# Tuning a nanobody against a bacterial YdhG-like domain-containing protein

The starting design is a 117-residue nanobody (VHH), and its model has no settled position on the target, a bacterial YdhG-like domain-containing protein. All the structures and binding effects here come from computation, with nothing measured at the bench.

Target sequence: MPGWKRQIGQRIDAIVTRVCPDVQKAVKWNTPLYGKEDGRFFAMYCYRNYVQLTFLRGTSLTPVPPVSSKMEGTRYVHIRENDVLDEALIADWIVQASRLPGVKL

Starting nanobody: EVQLVESGGGLVQPGGSLTLSCAASGFTVEKIVMAWYRQAPGKKRELVAFISRGKYIFYMDSVKGRFTISRDNAKNSVYLQMNSLRAEDTAVYYCAATNPRKIRTSWGQGTLVTVSS

Modelled complex:
């Protein structure tokens, strides 16, 4: 994982841990997955030009994350190298997502 | 149009207290995520605290127990009460609001807090 993507990943992981201290973390398919007893609610993946944040029940969040998915209910956020990271919004999305029913993967 | 005006910054001794205020116009503070960030010289801007629409409140670890974020819907304002201030708290503090319809963050001008003997 390139240096700027690693830095973003570490910042997002820190945010998840702070807002969800009981979060269960796993890595499957080289993808960090975040969940609780009833399933997953959030994931990250590194693509060539951006880090993708995945909200498995993203259509139930306010505001709805901007990038659509073919998977029902799922929404993405794409973070590029020079983006200003809105940590409060991301943290609030994670809080909301953690309170929704999890998704079995 | 969203407008945020911070106030309350100043010079204070270590161990002292300050209250920062953020007066909002163009939206209702009750219905959006409101946050305080800070940026020290030569450092990245960092999230200090936020309060959500559902009254969820978050603090960064280094300020937990010392800082309190609150919302006054009647005055359409958000506050940051800062107690037990340390030199490390010296920074420009920014109020931020995230527009839920446009996924856009609005920023205030910033207010300088200096903690020094």
């Amino acid at each position: 994982m390139p240096g700027w993507k690693r830095q973003i990943g570490q910042r997002i992981d820190a945010i998840v841990t702070r807002v969800c201290p009981d979060v269960q973390k796993a890595v499957k398919w080289n993808t960090p997955l975040y969940g609780k007893e009833d399933g997953r609610f959030f994931a990250m993946y590194c693509y060539r030009n951006y880090v993708q944040l995945t909200f498995l029940r993203g259509t139930s969040l306010t505001p709805v994350p901007p990038v659509s998915s073919k998977m029902e209910g799922t929404r993405y956020v794409h973070i590029r190298e020079n983006d200003v990271l809105d940590e409060a919004l991301i943290a609030d999305w994670i809080v909301q997502a953690s309170r929704l029913p999890g998704v079995k993967l | 149009e969203v407008q945020l005006v911070e106030s309350g910054g100043g010079l204070v001794q270590p161990g002292g207290s300050l209250t920062l205020s953020c007066a909002a116009s163009g939206f209702t503070v009750e219905k959006i995520v409101m946050a305080w960030y800070r940026q020290a010289p030569g450092k990245k801007r960092e999230l200090v605290a936020f309060i959500s629409r559902g009254k969820y409140i978050f603090y960064m670890d280094s300020v937990k127990g010392r800082f309190t974020i609150s919302r006054d819907n009647a005055k359409n304002s958000v506050y940051l009460q800062m107690n037990s201030l340390r030199a490390e708290d010296t920074a420009v503090y920014y109020c931020a609001a995230t527009n839920p319809r446009k996924i856009r963050t609005s920023w205030g001008q910033g207010t300088l807090v200096t903690v020094s003997s």

Residues are numbered sequentially along each chain, without an antibody numbering scheme. Every change is made in the nanobody, and each round is compared with the parent sequence, meaning the best design up to that point.

## Round 1: S52→Y and F58→W

The variant with S52→Y and F58→W is predicted to bind the target worse than the starting design. Both changes add aromatic bulk to CDR2, the second of the nanobody's three binding loops. Large rings can bury a lot of surface when they meet a matching hollow, but neither design docks reliably, so contacts cannot explain the drop. The starting design remains the parent sequence.

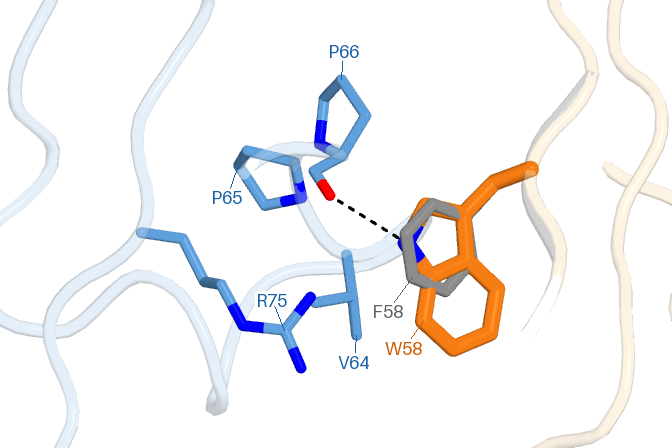
F58→W near target V64, P65, P66 and R75, with the old binder laid onto the new pose, the old side chain in gray, the new one in orange and target residues in blue. Throughout, dashed lines are the polar contacts of just the one model drawn; a bond that most other predictions lack is treated as absent in the text.

## Round 2: S52→N and T98→Q

What S52→N and T98→Q do, basically, is reduce predicted binding. Small hydroxyl side chains in CDR2 and CDR3 become longer amides, which can both donate and accept hydrogen bonds. The nanobody still finds no definite placement, leaving no contacts to interpret, and both changes are dropped.

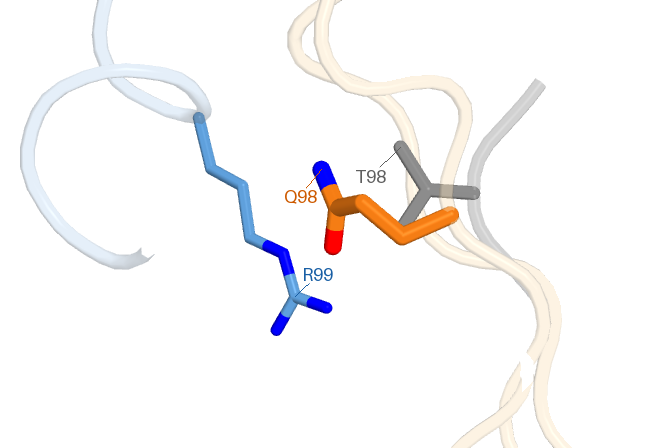
T98→Q near target R99, with the old binder laid onto the new pose.

## Round 3: F58→M and T98→E

The computed outcome of F58→M with T98→E is a loss of binding to the target. CDR2 trades a rigid ring for a flexible hydrophobic chain, while CDR3 gains a negative charge. The docking stays uncertain, so the cause is unclear, and the parent sequence is unchanged.

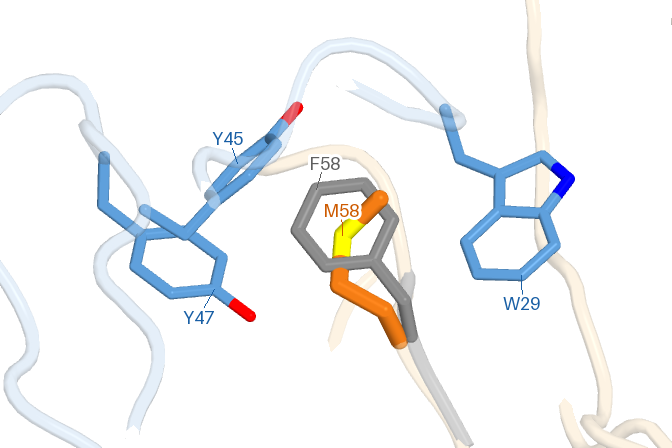
F58→M near target W29, Y45 and Y47, with the old binder laid onto the new pose.

## Round 4: G54→D and F58→L

With G54→D and F58→L in CDR2, binding is expected to increase relative to the parent sequence. The nanobody now takes up a defined position against the target's helices. Its D54 forms a salt bridge with target R99, and its L58 rests against target R18 and V19.

Both pairings make chemical sense. Aspartate supplies a negative charge where glycine has no side chain, and leucine suits a surface made of valine and the hydrocarbon stem of an arginine. The changes arrive together, so neither gets sole credit, and both are carried forward.

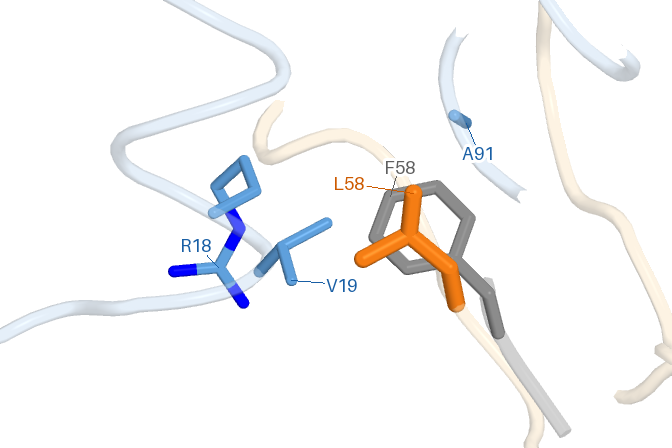
F58→L beside target R18, V19 and A91.

## Round 5: T105→Y

T105→Y versus the parent sequence: weaker, by prediction. In the parent, T105 of CDR3 makes a hydrogen bond to D86 in a target loop, and with tyrosine the docking becomes uncertain again. Tyrosine also has a hydroxyl, but holds it much farther from the backbone, so it probably cannot reproduce that geometry. T105 stays.

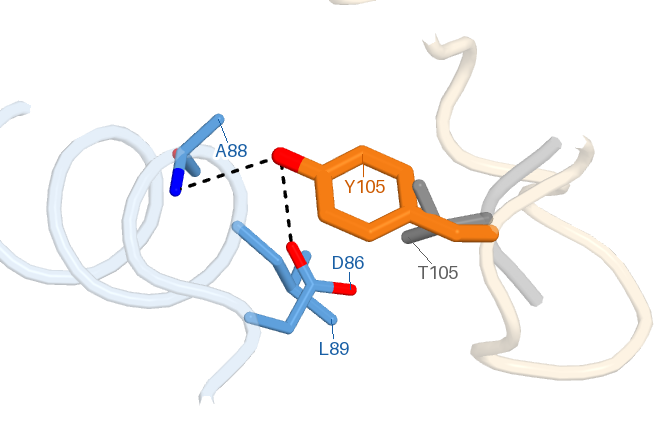
T105→Y beside target D86, A88 and L89.

## Round 6: D54→K and Y56→R

The variant with D54→K and Y56→R is predicted to bind far worse. In the parent's CDR2, D54 pairs with target R99 and Y56 lies against target V95, whereas the variant has no dependable placement. Charge is a likely cause, since a salt bridge gives way to two positive side chains near a target arginine. Losing the ring against V95 may contribute too. Neither change is kept.

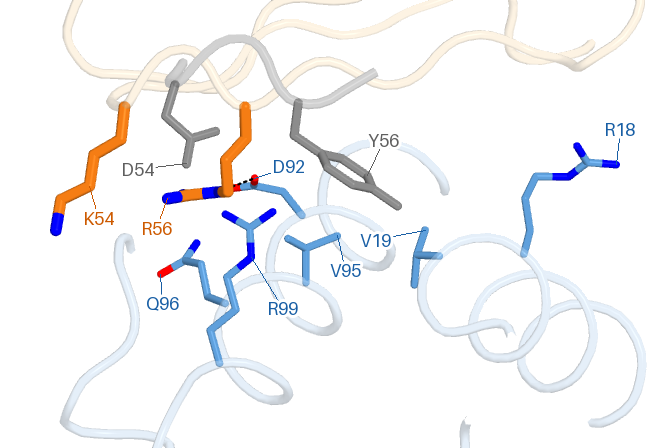
Y56→R and D54→K with target R18, V19, D92, V95, Q96 and R99.

## Round 7: Y56→I

What Y56→I does in the model is reduce binding. Isoleucine keeps the contact with target V95 and adds one with R99, so the local picture does not explain the result. The losses lie in the nanobody's framework: Y37 leaves target E87, L47 loses its backbone hydrogen bond to E87, and D61 no longer leans on target R18. That suggests a change in one loop can shift how the whole domain sits. The parent sequence keeps Y56.

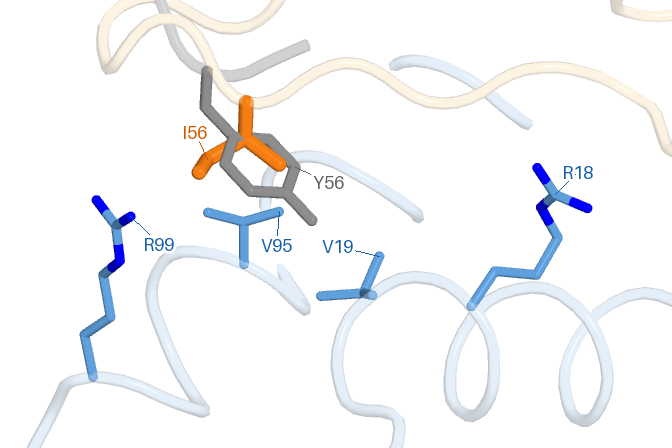
Y56→I beside target R18, V19, V95 and R99.

## Round 8: F50→D and R53→N

The predicted outcome of F50→D with R53→N is a large loss of binding. In the parent's CDR2, F50 covers target A91 and D92. R53 forms a salt bridge with that same D92, and also touches target T62 and hydrogen-bonds to its backbone.

The variant no longer docks convincingly. Putting an acid beside target D92 while removing its positive partner plausibly turns attraction into repulsion, and the ring's hydrophobic surface goes as well. Both changes are discarded.

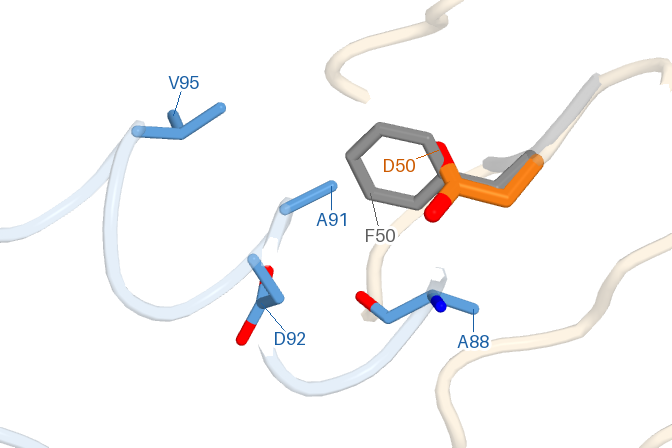
F50→D near target A88, A91, D92 and V95, with the variant laid onto the earlier design's pose.

## Round 9: R53→H and T98→W

With R53→H and T98→W, binding is expected to fall far below that of the parent sequence. The parent's R53 engages target T62 and D92, and its T98 sits against target L89, but the variant has no clear binding position. Histidine is shorter than arginine and mostly neutral, making it a poor salt-bridge partner, while tryptophan may be too big for the space beside L89. Either could be responsible, and neither is kept.

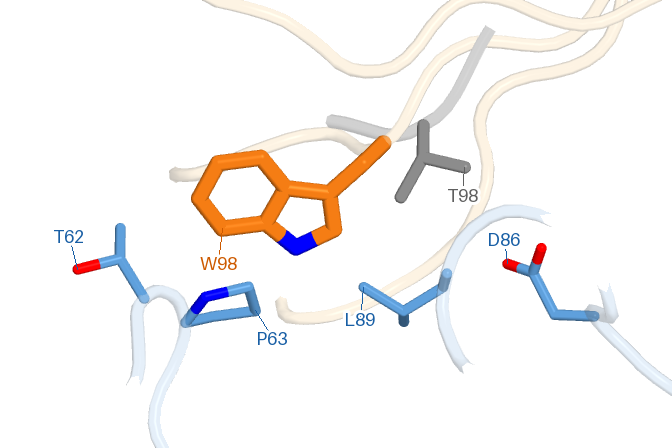
T98→W beside target T62, P63, D86 and L89.

## Round 10: T98→S

T98→S versus the parent sequence: about equivalent in predicted binding. Serine lacks threonine's methyl group, yet it still touches target L89 and adds a hydrogen bond to target D86. Elsewhere, binder V33 and F50 reach target A88, and binder P100 meets target P63. In exchange, binder Y37 and L47 lose contacts with target E87, and L58 leaves target V19. The gains and losses seem to cancel, and the parent sequence stands.

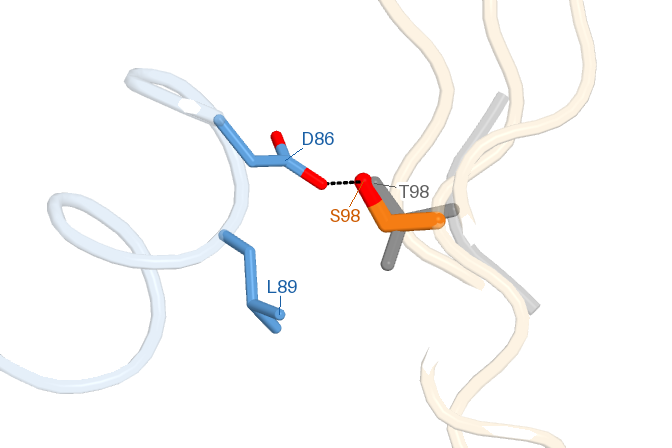
T98→S beside target D86 and L89.

## Round 11: Y56→T and Y59→F

The variant with Y56→T and Y59→F binds worse, according to the prediction. Position 56 swaps its hydrophobic contact with target V95 for a hydrogen bond to target R99. Position 59, also in CDR2, keeps its backbone hydrogen bond to target R18, which needs no side-chain hydroxyl.

In the framework, L47 slips off target A88 and D61 off target R18. Binder K64 also moves away from the like charge of R18, but that relief apparently does not make up for the lost packing. Both changes are dropped.

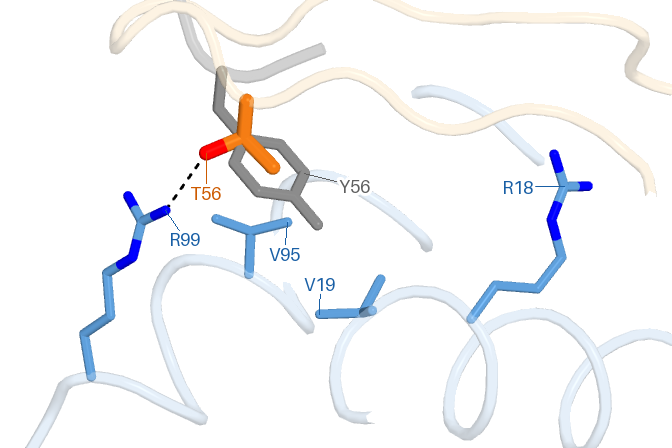
Y56→T beside target R18, V19, V95 and R99.

## Round 12: T98→V

What T98→V does, basically, is boost predicted binding. Valine has nearly the shape of threonine, with a methyl in place of the hydroxyl, and it extends the contact with target L89 to A88 as well. Framework E46 gains a salt bridge with target R11, while binder R53 loses its packing against target T62.

A compact, nonpolar side chain seems to suit this alanine and leucine patch. That fits serine bringing no net gain despite its hydrogen bond. V98 joins the parent sequence.

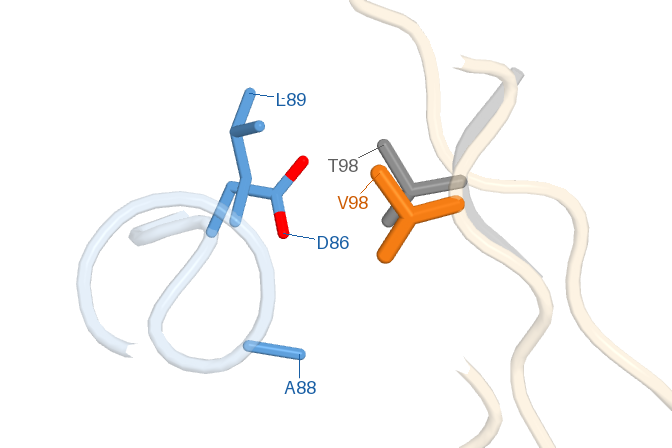
T98→V beside target D86, A88 and L89.

## Round 13: L58→A and P100→R

The modelled outcome of L58→A with P100→R is a large loss of binding. In the parent, L58 lies against target R18 and V19, and P100 of CDR3 only grazes target P63. The variant loses its defined placement. Alanine removes hydrophobic surface, and replacing proline may loosen the loop while adding a bulky charge. This round cannot separate those effects, and the pair is rejected.

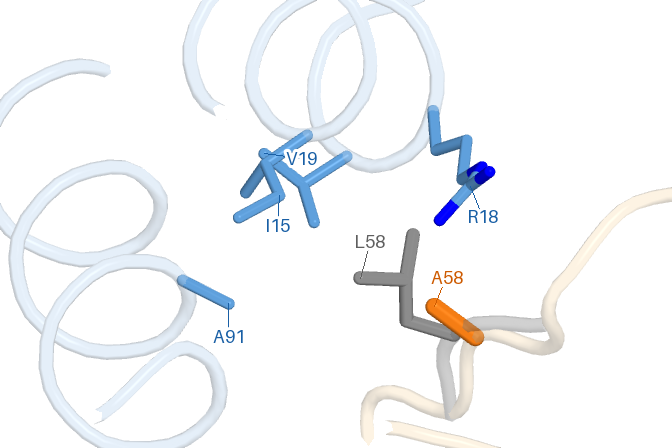
L58→A beside target I15, R18, V19 and A91.

## Round 14: Y56→W

With Y56→W, binding is expected to decrease relative to the parent sequence. The larger ring keeps target V95 and also reaches V19, but the salt bridge from binder E46 to target R11 disappears. As with isoleucine at this position, extra local contact comes with a loss elsewhere, perhaps because the nanobody shifts to accommodate it. Tryptophan is not kept.

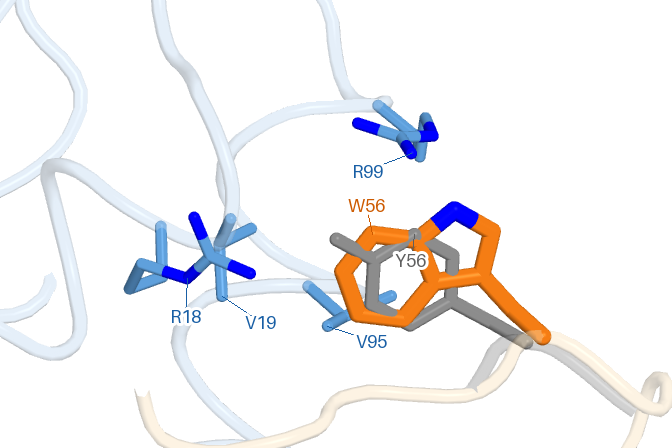
Y56→W beside target R18, V19, V95 and R99.

## Round 15: L58→A and I103→G

The variant with L58→A and I103→G is predicted to bind far worse. A58 still touches target R18 but no longer reaches V19. In CDR3, I103 nestles against target P63 and P66, whereas glycine only brushes P63 and L89. Binder Y56 gains a hydrogen bond to the backbone of target R18, but binder E46, M60 and K64 lose contacts with target R11, I15 and R18, respectively.

Proline rings offer a hydrophobic surface that glycine cannot cover, and glycine also makes a loop more flexible. That is a plausible cause, though it is not tested alone. The parent sequence stays as it is.

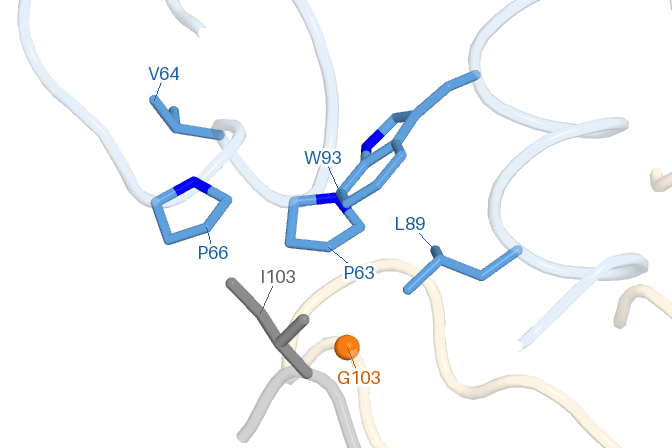
I103→G beside target P63, V64, P66, L89 and W93.

## Round 16: V33→M

V33→M versus the parent sequence: weaker predicted binding. V33 in CDR1 touches target D92, and the longer methionine spreads onto A88 and L89 too. Meanwhile binder V98 loses target A88, Y37 loses target E87, and E46 loses its salt bridge with target R11. Methionine may be crowding a patch that V98 already serves, so that its new contacts displace existing ones. V33 stays.

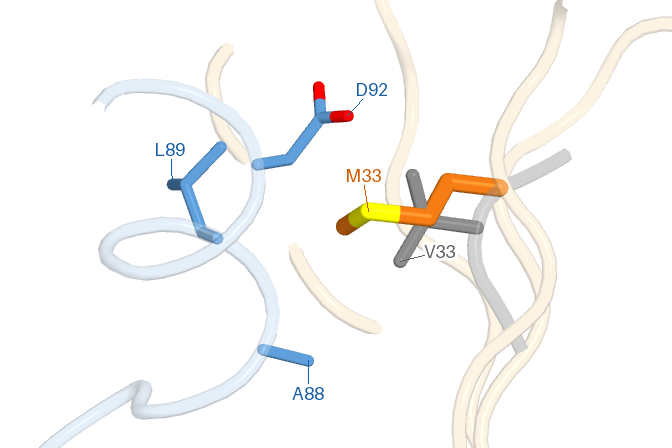
V33→M beside target A88, L89 and D92.

## Round 17: Y56→V and L58→A

What Y56→V and L58→A do together is boost predicted binding. Both side chains shrink, with V56 still meeting target V95 and A58 keeping target R18 while giving up V19. The unchanged binder F50 now reaches target V19, A88 and V95. The costs are the salt bridge from E46 to target R11, the backbone hydrogen bond from Y59 to target R18, and the contact of M60 with target I15.

A reasonable reading is that smaller neighbours let F50 settle more fully against the helices. L58→A also appears in two pairs predicted to be far worse and is never tried alone, so the credit belongs to this combination. Both changes are carried forward.

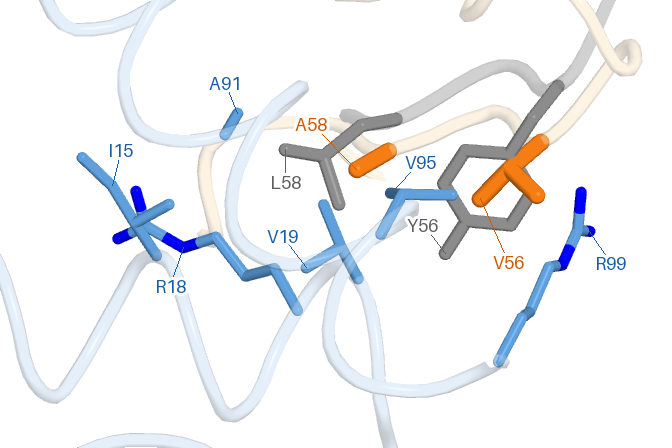
Y56→V and L58→A with target I15, R18, V19, A91, V95 and R99.

## Round 18: N99→Q and I103→F

The computed outcome of N99→Q with I103→F is a large loss of binding. In the parent's CDR3, N99 skims target P63, and I103 fits against target P63, P65, P66 and W93. Q99 makes no lasting contact, and F103 keeps P63, P66 and W93 but misses P65. Binder R53 also loses a hydrogen bond to target T62.

A flat ring may fit this loop less well than a branched chain, or N99 may help shape CDR3. The modest contact changes only partly explain so large a drop. Neither change is kept.

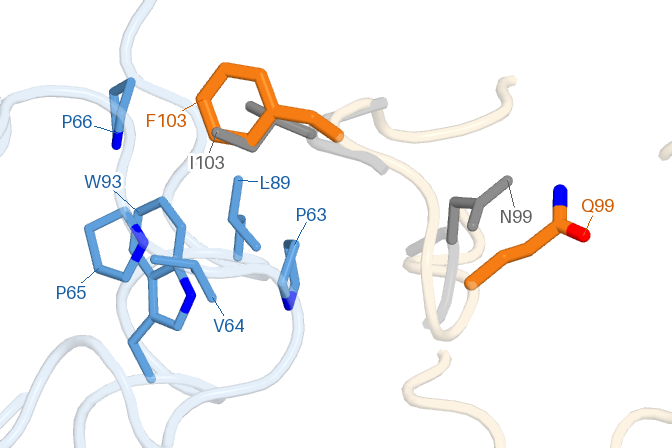
I103→F and N99→Q with target P63, V64, P65, P66, L89 and W93.

## The best design and what this target wants

The best design is the one from round 17, which differs from the start by G54→D, Y56→V, F58→A and T98→V. It is predicted to bind far better than the starting nanobody, though confidence in its modelled interface is only moderate.

Final nanobody: EVQLVESGGGLVQPGGSLTLSCAASGFTVEKIVMAWYRQAPGKKRELVAFISRDKVIAYMDSVKGRFTISRDNAKNSVYLQMNSLRAEDTAVYYCAAVNPRKIRTSWGQGTLVTVSS

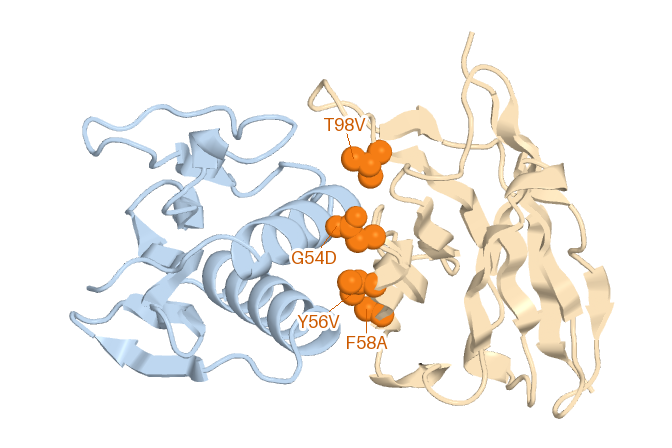
The whole final complex, with the target in pale blue, the binder in pale orange and the side chains that differ from the start as orange spheres.

The predictions favor a hydrophobic centre built around binder F50, which spans target V19, A88, A91, D92 and V95. Compact side chains complete it: valine at 33 against target D92, valine at 98 against A88 and L89, and the pairing of valine at 56 and alanine at 58 against V95 and R18. Branched, nonpolar I103 covers the target's proline-rich loop and W93.

Around that centre, they favor matched charges and short polar links. Binder R53 pairs with target D92 and hydrogen-bonds to T62, while the acidic D54 and D61 pair with target R99 and R18. The small hydroxyl side chain of T105 meets target D86, and framework Y37 and L47 hold the region of target E87 and A88.

The predictions disfavor extra bulk at binder positions 33, 56 and 105, and isoleucine at 56 beside L58. The largest predicted losses come from paired changes that disturb the charges at 53 or 54, or replace F50, P100 or I103. Several side chains that touch more of the target still lower predicted binding, so the favored residue is one that fits its own patch and lets the rest of the nanobody sit well.